The starting design is an antibody Fv modelled against a RelE/ParE family toxin from a type II toxin-antitoxin system of Gammaproteobacteria. All structures and binding effects described here are computed, and none has been measured.

Target sequence: MYEVKFSKKASKAYKKLPGDVRIRIDQKLNYLRNSPRGPDTKKLAGMQNAYRTRVGTYRIVYEIEDEKLIVWIVDVGHRSSIYQ

Starting design: VH: QVQLVQSGAEVKKPGASVKVSCKASGYTFDNVEMHWVRQAPGQGLEWMGYIEAFDGETKYNEKFKGKATMTSDTSASTAYMELSSLRSDDTAVYYCARQKLFLRRFDYWGQGTTVTVSS VL: DIVMTQSPSTLSASVGDRVTITCKASQSVSNFLAWYQQKPGKAPKLLISDASTLQSGVPSRFSGSGSGTEFTLTISSLQPDDFATYFCQQGYSTPYTFGQGTKLEIK

Modelled complex:
Amino acid sequence: MYEVKFSKKASKAYKKLPGDVRIRIDQKLNYLRNSPRGPDTKKLAGMQNAYRTRVGTYRIVYEIEDEKLIVWIVDVGHRSSIYQ
Amino acid sequence: QVQLVQSGAEVKKPGASVKVSCKASGYTFDNVEMHWVRQAPGQGLEWMGYIEAFDGETKYNEKFKGKATMTSDTSASTAYMELSSLRSDDTAVYYCARQKLFLRRFDYWGQGTTVTVSS
Amino acid sequence: DIVMTQSPSTLSASVGDRVTITCKASQSVSNFLAWYQQKPGKAPKLLISDASTLQSGVPSRFSGSGSGTEFTLTISSLQPDDFATYFCQQGYSTPYTFGQGTKLEIK
Repeated sequence: MYEVKFSKKASKAYKKLPGDVRIRIDQKLNYLRNSPRGPDTKKLAGMQNAYRTRVGTYRIVYEIEDEKLIVWIVDVGHRSSIYQ
Repeated sequence: QVQLVQSGAEVKKPGASVKVSCKASGYTFDNVEMHWVRQAPGQGLEWMGYIEAFDGETKYNEKFKGKATMTSDTSASTAYMELSSLRSDDTAVYYCARQKLFLRRFDYWGQGTTVTVSS
Repeated sequence: DIVMTQSPSTLSASVGDRVTITCKASQSVSNFLAWYQQKPGKAPKLLISDASTLQSGVPSRFSGSGSGTEFTLTISSLQPDDFATYFCQQGYSTPYTFGQGTKLEIK
């Protein structure tokens, strides 16, 4: 089981999410603890071990440290505000 | 190993204040919330609010706004809750409890601090 | 505030019995439901998270089920160490709220 950690940027973005979106985001984050490379996951081009997953029109961008069993949340937000 | 160690029992008179401490060890003090939960004698559990260990932001149950003040000292890995203008119905055991940022449940609890308010 | 109602309030049972405790929410809490065990003079201990996920170190005779508004905690074969008070807790929205508790007593 992976431990999920947030960067400072991601933590601030997460706290600003609308309440209903945050509920669905939290469910996906909990899923990533068991399956960080599951369905709806896309590896990001040009980045080492970085991924994007979807929650409706929102995206979670994260990096996986398999050696330490850590998933680092590096950004979260609406797809229109997330750049690749 | 995660541990939450709370300050000892307190006996106070009505109108006084009390400050309960909760010292955390065994984990990185970021990406967690320190919550406070009370249990009056023979009663269930009642959520009071939390403080973000990382940036000091708080959220209170409306029932306890003005009664409870939550603070933290990140250099000491310690959270505090102060209860003001104590009344006899503030007599309870007060727990600190850890929540990781998105998990919405308490994986570790302090041993509890008994606060008794009597004349 | 979301009201969590447990039933029964008190349950008498014998070692070896299968017991079920029910928790009802006044509105949907999705799967944001936890179960705690509390023994006299001790802090609550987390047993089940996300309605059905067993916490590390918790015996497999404990299980949780449900979603939305109705949830159950089941102990498949009651042991002497299981006599305690059990609480459900919703984490869907603040203020977080707990059920009133179920005291599980020796028959």

Numbering runs sequentially along each chain, and antibody residues are marked heavy or light. CDR-H3 sits at the centre of the interface, with heavy L101 and F102 lying where the target strand carrying V4 and F6 meets the neighbouring helices, and heavy R104 pairing with target D26. On one side, acidic residues of CDR-H2 face target K15. On the other, the light chain rests along the target helix bearing I23, Q27 and N30.

## Step 1: heavy K100N, L101A and F102V

Three neighbours in CDR-H3 become smaller. Beforehand, heavy K100 forms a salt bridge with target E3, heavy L101 lies against target F6 and Y14, and heavy F102 touches target V4, F6, Y14, D26, L29, N30 and R33.

The predicted effect is strongly negative, and the starting design remains the running best. The variant cannot be placed reliably on the target. Loss of central hydrophobic packing is a likely cause, though the mutations cannot be judged separately.

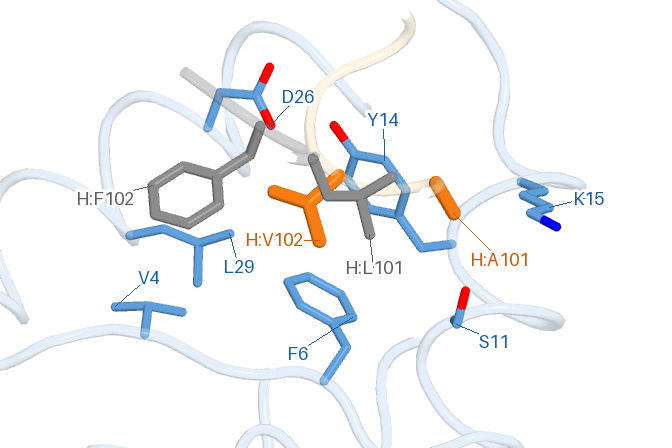
Heavy F102V and L101A, with old side chains in gray and new ones in orange, near target residues including F6, Y14 and L29 in blue. Dashes in these pictures mark polar contacts in a single prediction; the discussion ignores those that don't recur across predictions.

## Step 2: heavy R104W

Tryptophan replaces the CDR-H3 arginine that forms a salt bridge with target D26. This has a large negative effect on predicted binding and is dropped. No dependable pose emerges, but a neutral, rigid indole cannot supply the charge that D26 pairs with, which suggests that the salt bridge matters.

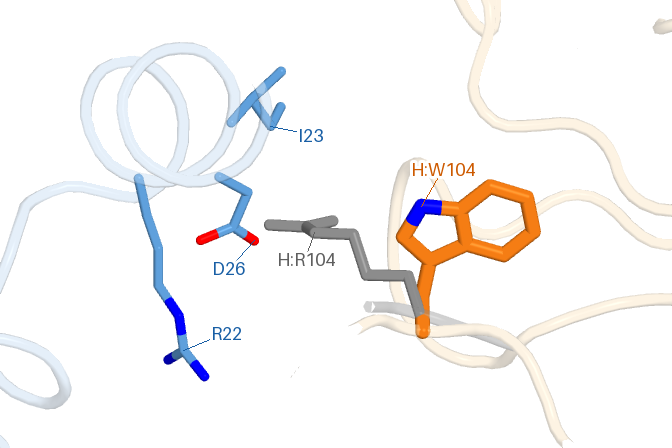
Heavy R104W, overlaid on the starting pose, beside target R22, I23 and D26.

## Step 3: heavy F54Q, light F32K and D50N

Heavy F54 in CDR-H2 rests on target K8. Light F32 in CDR-L1 covers target I23, D26 and Q27, and light D50 in CDR-L2 hydrogen-bonds to target N30.

Replacing all three is strongly negative in the prediction, and the set is discarded. The binding mode becomes uncertain. Trading aromatic rings for flexible polar side chains may loosen both flanks of the interface.

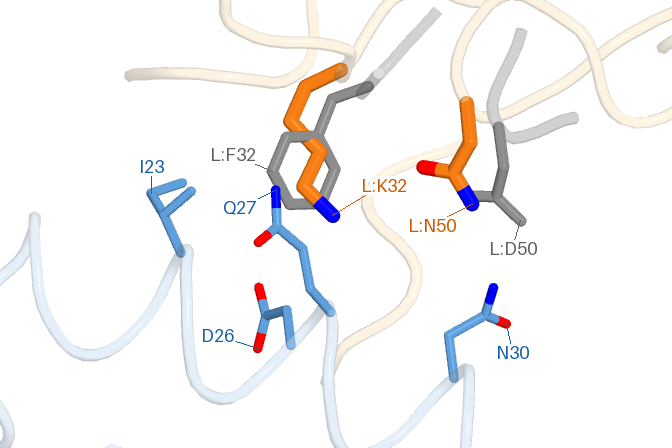
Light F32K and D50N with target I23, D26, Q27 and N30.

## Step 4: heavy R105L

Heavy R105 in CDR-H3 lies near another positive side chain, target R33, and leucine removes the antibody's charge there. The predicted effect is negative by a wide margin, so arginine stays. The variant has no trustworthy pose, and the original contacts do not explain the loss.

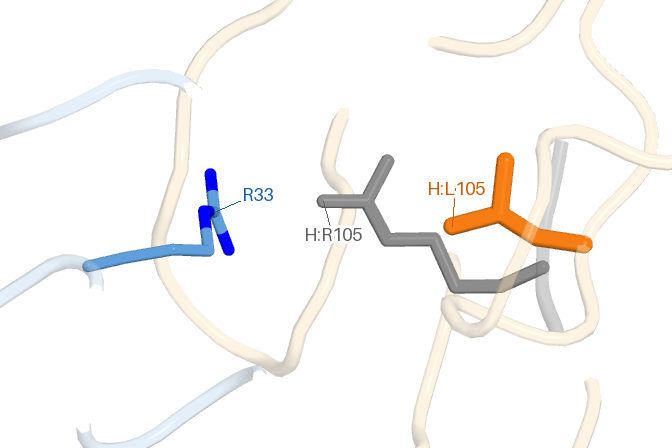
Heavy R105L next to target R33.

## Step 5: heavy F102N

A small polar amide replaces the ring that reaches from target V4 and F6 across to L29, N30 and R33. The computed effect is negative, and phenylalanine is retained. The new contacts are uncertain, but asparagine is probably too short and too polar to fill this largely nonpolar site.

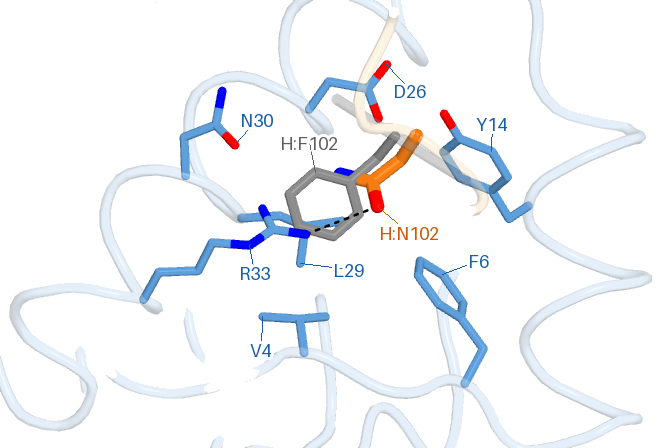
Heavy F102N among target V4, F6, Y14, D26, L29, N30 and R33.

## Step 6: heavy R105E

This mutation reverses the charge of the arginine near target R33. The prediction is strongly negative, leaving the running best unchanged. Glutamate could in principle pair with R33, yet no reliable complex is modelled. Since leucine also fares badly, heavy R105 may help to shape CDR-H3, a role its target contacts would not reveal.

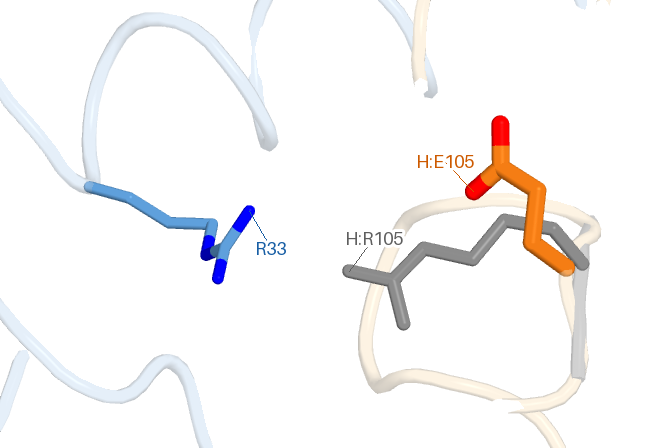
Heavy R105E, superimposed on the starting pose, near target R33.

## Step 7: heavy E33D, F54Y and F102Y

Heavy E33 in CDR-H1, which has no consistent target contact, is shortened. Hydroxyl groups are added to heavy F54, on target K8, and to heavy F102, in the central site.

The predicted effect is neutral, and the mutations are not carried forward. Heavy D33 gains a salt bridge with target K15, and heavy Y54 stays on K8. Heavy Y102 keeps the phenylalanine's contacts apart from Y14, while a backbone hydrogen bond appears between heavy L101 and target Y14. Both aromatic positions seem to tolerate tyrosine in this combination.

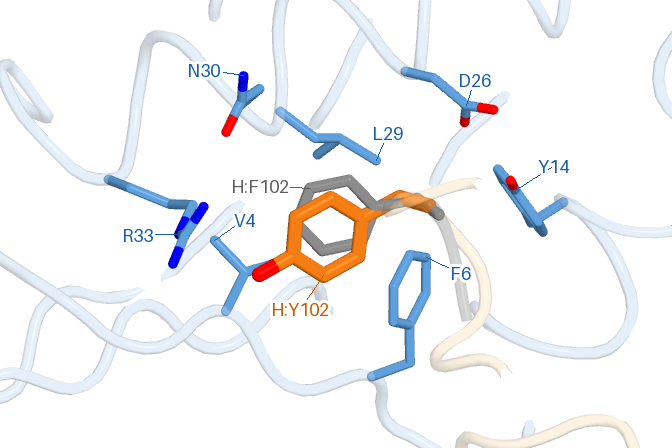
Heavy F102Y surrounded by target residues including V4, F6, Y14 and L29.

## Step 8: heavy E57Y and R104Y, light F32S

Heavy E57 in CDR-H2 only grazes target K15, heavy R104 pairs with target D26, and light F32 lies over target I23, D26 and Q27.

Together the mutations have a strongly negative predicted effect and are dropped. The pose is unresolved. Losing the D26 salt bridge would fit step 2, although the other mutations may contribute.

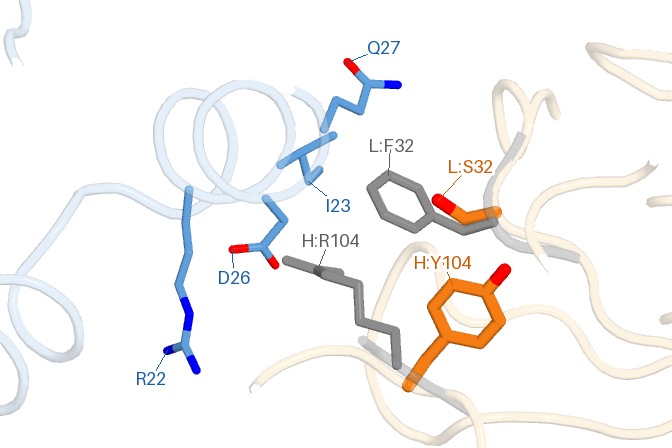
Light F32S and heavy R104Y, laid onto the starting pose, with target R22, I23, D26 and Q27.

## Step 9: light Y92F

Light Y92 in CDR-L3, which leans on target I23, loses its hydroxyl. Predicted binding is essentially unchanged, and the running best keeps tyrosine. Phenylalanine makes the same contact, so the ring appears to be the part that matters.

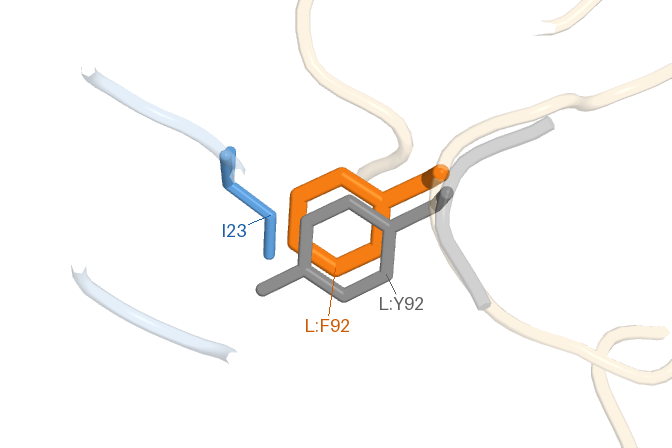
Light Y92F beside target I23.

## Step 10: heavy E52D

Heavy E52 in CDR-H2 lies along target K15 and forms a salt bridge with it. Aspartate offers the same charge on a side chain one carbon shorter.

The predicted effect is positive, and this variant becomes the running best. Heavy D52 keeps the salt bridge without the packing. The shorter side chain may hold its charge in place with less flexibility to give up on binding.

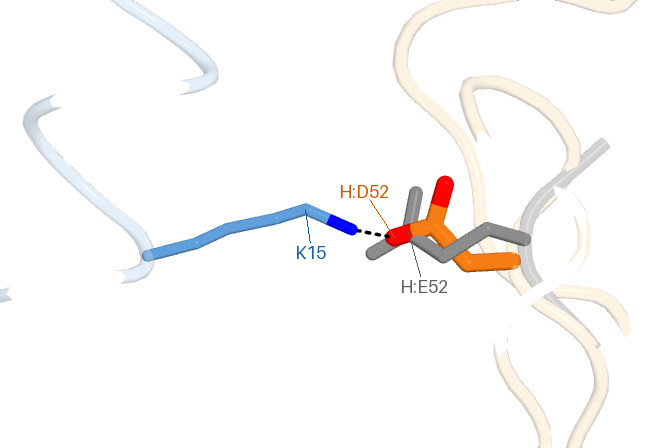
Heavy E52D facing target K15.

## Step 11: heavy L101R

Arginine replaces the CDR-H3 leucine that sits against target F6 and Y14. The effect on computed binding is positive, so heavy R101 joins D52 in the running best.

Arginine still touches both rings and adds a hydrogen bond to target S11, while heavy E57 settles against target K15. The long aliphatic stem probably does the leucine's job, leaving the polar tip free to reach the serine.

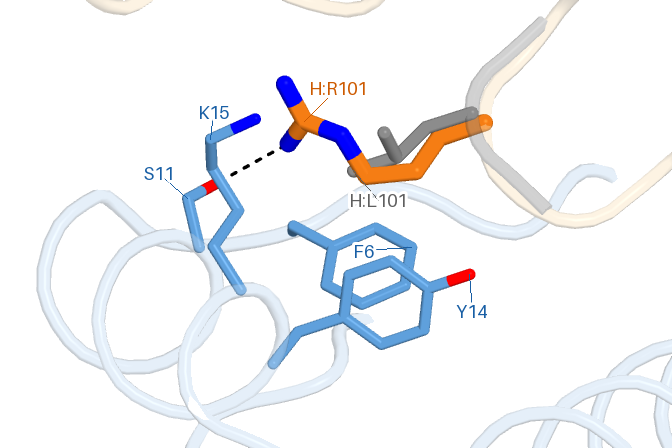
Heavy L101R with target F6, S11, Y14 and K15.

## Step 12: heavy D55H

Heavy D55 in CDR-H2, which touches target K15 and forms a salt bridge with it, becomes histidine. The predicted effect is negative, and aspartate stays.

Heavy H55 still touches K15 and hydrogen-bonds to target S11, but its salt bridge is gone. Heavy E33 now pairs with K15, and the positive charge of heavy R101 lies close to that lysine. Heavy N31 loses its hydrogen bond to the target F6 backbone, and heavy F54 comes off target K8 and S11. The new contacts apparently do not repay these losses.

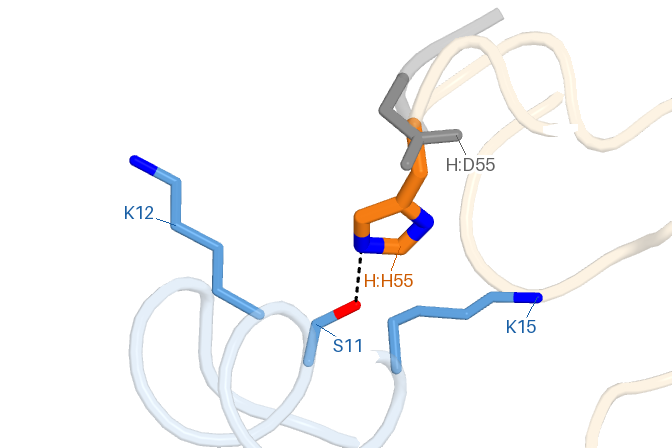
Heavy D55H near target S11, K12 and K15.

## Step 13: heavy R101S

Serine replaces the arginine that covers target F6 and Y14 and hydrogen-bonds to S11. A large negative effect is predicted, and the running best keeps arginine.

Serine only brushes the two rings and makes no bond to S11, and heavy F54 loses contact with target K12. Leucine and arginine both pack against the rings, so this position likely needs length and nonpolar surface.

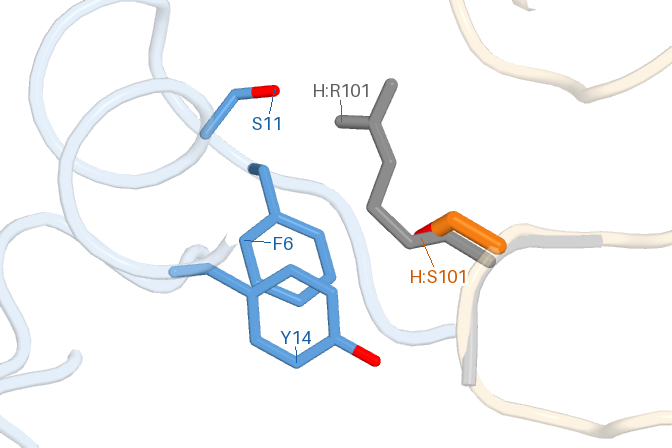
Heavy R101S opposite target F6, S11 and Y14.

## Step 14: heavy E57Y, R104D and R105W

In the running best, heavy E57 lies against target K15 in a salt bridge, heavy R104 pairs with target D26, and heavy R105 is near target R33.

The combined predicted effect is strongly negative, and none is kept. No credible pose is available. Aspartate at heavy 104 would be expected to repel D26, but the set also removes a partner of K15 and the arginine that proves sensitive in steps 4 and 6.

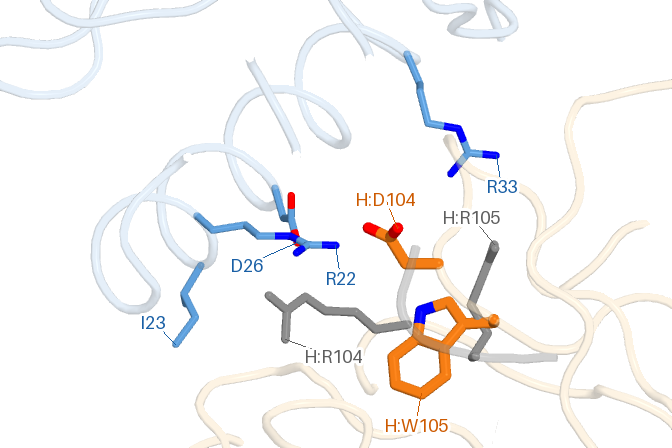
Heavy R104D and R105W, overlaid on the running best's pose, with target R22, I23, D26 and R33.

## Step 15: heavy N31Q, F54E and K100P

Heavy N31 in CDR-H1 hydrogen-bonds to the backbone of target F6. Heavy F54 rests on target K8, S11 and K12, and heavy K100 touches target E3 and forms a salt bridge with it.

The predicted effect is positive, and all three mutations enter the running best. Heavy Q31 keeps the backbone bond and also packs against F6, heavy E54 hydrogen-bonds to S11, and heavy P100 has no lasting target contact. Elsewhere, heavy L103 reaches target N30, heavy E57 stops packing against K15, and heavy R101 sits near K15's like charge. Glutamate may suit this lysine-rich surface and proline may stiffen CDR-H3, but no single mutation can be credited.

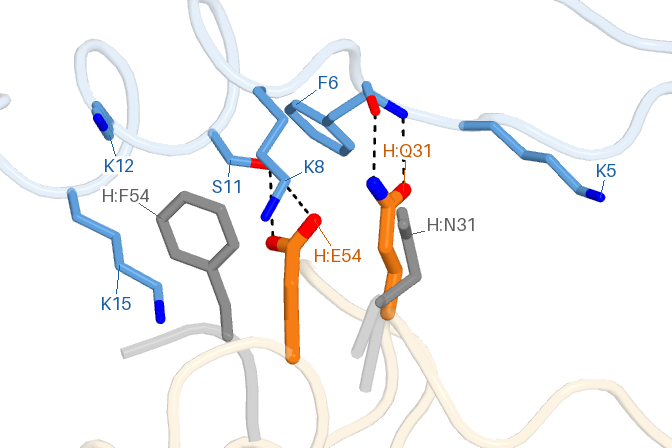
Heavy F54E and N31Q with target K5, F6, K8, S11, K12 and K15.

## Step 16: heavy E54W and E57D, light F32Y

Before these mutations, heavy E54 hydrogen-bonds to target S11, heavy E57 forms a salt bridge with target K15, and light F32 lies on target I23 and Q27.

The prediction comes out strongly negative, and the set is dropped. Heavy W54 packs against K8 and S11 without the hydrogen bond, and heavy D57 hardly reaches K15. Light Y32 keeps its packing and adds a hydrogen bond to the I23 backbone, while heavy R101 is no longer close to K15. Weaker charge pairing around CDR-H2 is a plausible cause, though the mutations are not separated.

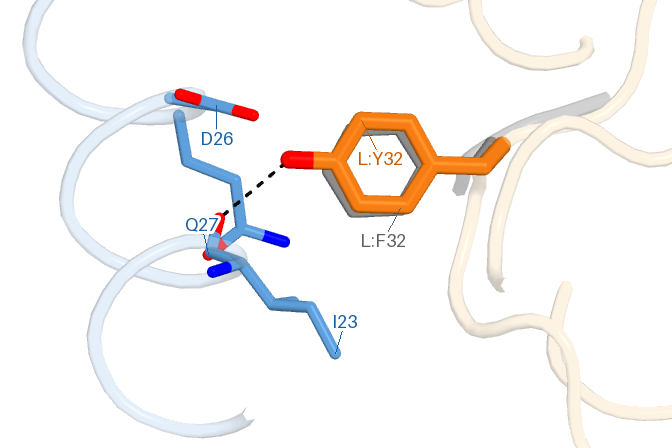
Light F32Y alongside target I23, D26 and Q27.

## The resulting design

The overall best is the variant from step 15, which carries heavy N31Q, E52D, F54E, K100P and L101R with an unchanged light chain. Relative to the start, the predicted effect is strongly positive, and the interface is modelled with confidence.

Final design: VH: QVQLVQSGAEVKKPGASVKVSCKASGYTFDQVEMHWVRQAPGQGLEWMGYIDAEDGETKYNEKFKGKATMTSDTSASTAYMELSSLRSDDTAVYYCARQPRFLRRFDYWGQGTTVTVSS VL: DIVMTQSPSTLSASVGDRVTITCKASQSVSNFLAWYQQKPGKAPKLLISDASTLQSGVPSRFSGSGSGTEFTLTISSLQPDDFATYFCQQGYSTPYTFGQGTKLEIK

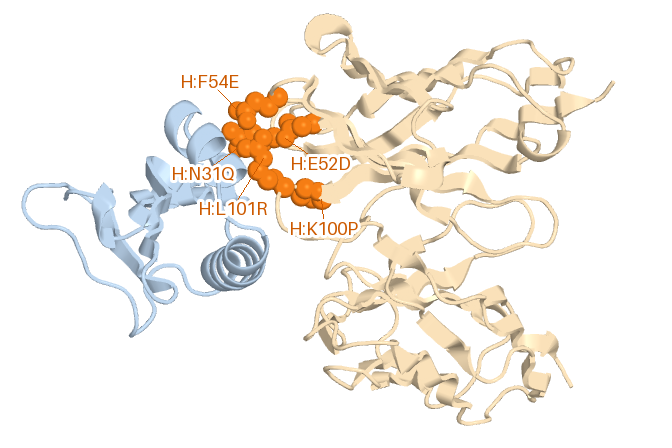
The whole final complex, with the target in pale blue, the antibody in pale orange and the side chains that differ from the start as orange spheres.

## What this target wants from a binder

At the centre, the predictions favor large side chains on CDR-H3. Heavy 102 suits an aromatic ring against target V4, F6 and L29. Heavy 101 needs enough length to cover target F6 and Y14, and arginine, which also reaches S11, does best among the residues tried. Small side chains are disfavored at both positions.

Arginine is also favored at heavy 104, opposite target D26, and at heavy 105, despite the nearby target R33. Every variant that replaces either has a strongly negative predicted effect, so an apparent charge clash is not enough reason to remove a residue.

Around target S11 and K15, the predictions favor an acidic CDR-H2, with aspartate at heavy 52 and 55. Length matters as well as charge, since aspartate outperforms glutamate at heavy 52. Heavy E54, E57, Q31 and P100 belong to the best design, but are supported only by combined mutations.

Along the target helix carrying I23, light 92 accepts either tyrosine or phenylalanine. Light F32 and the hydrogen bonds from light S30 and D50 to target Q27 and N30 are sensible to retain, although none is tested alone.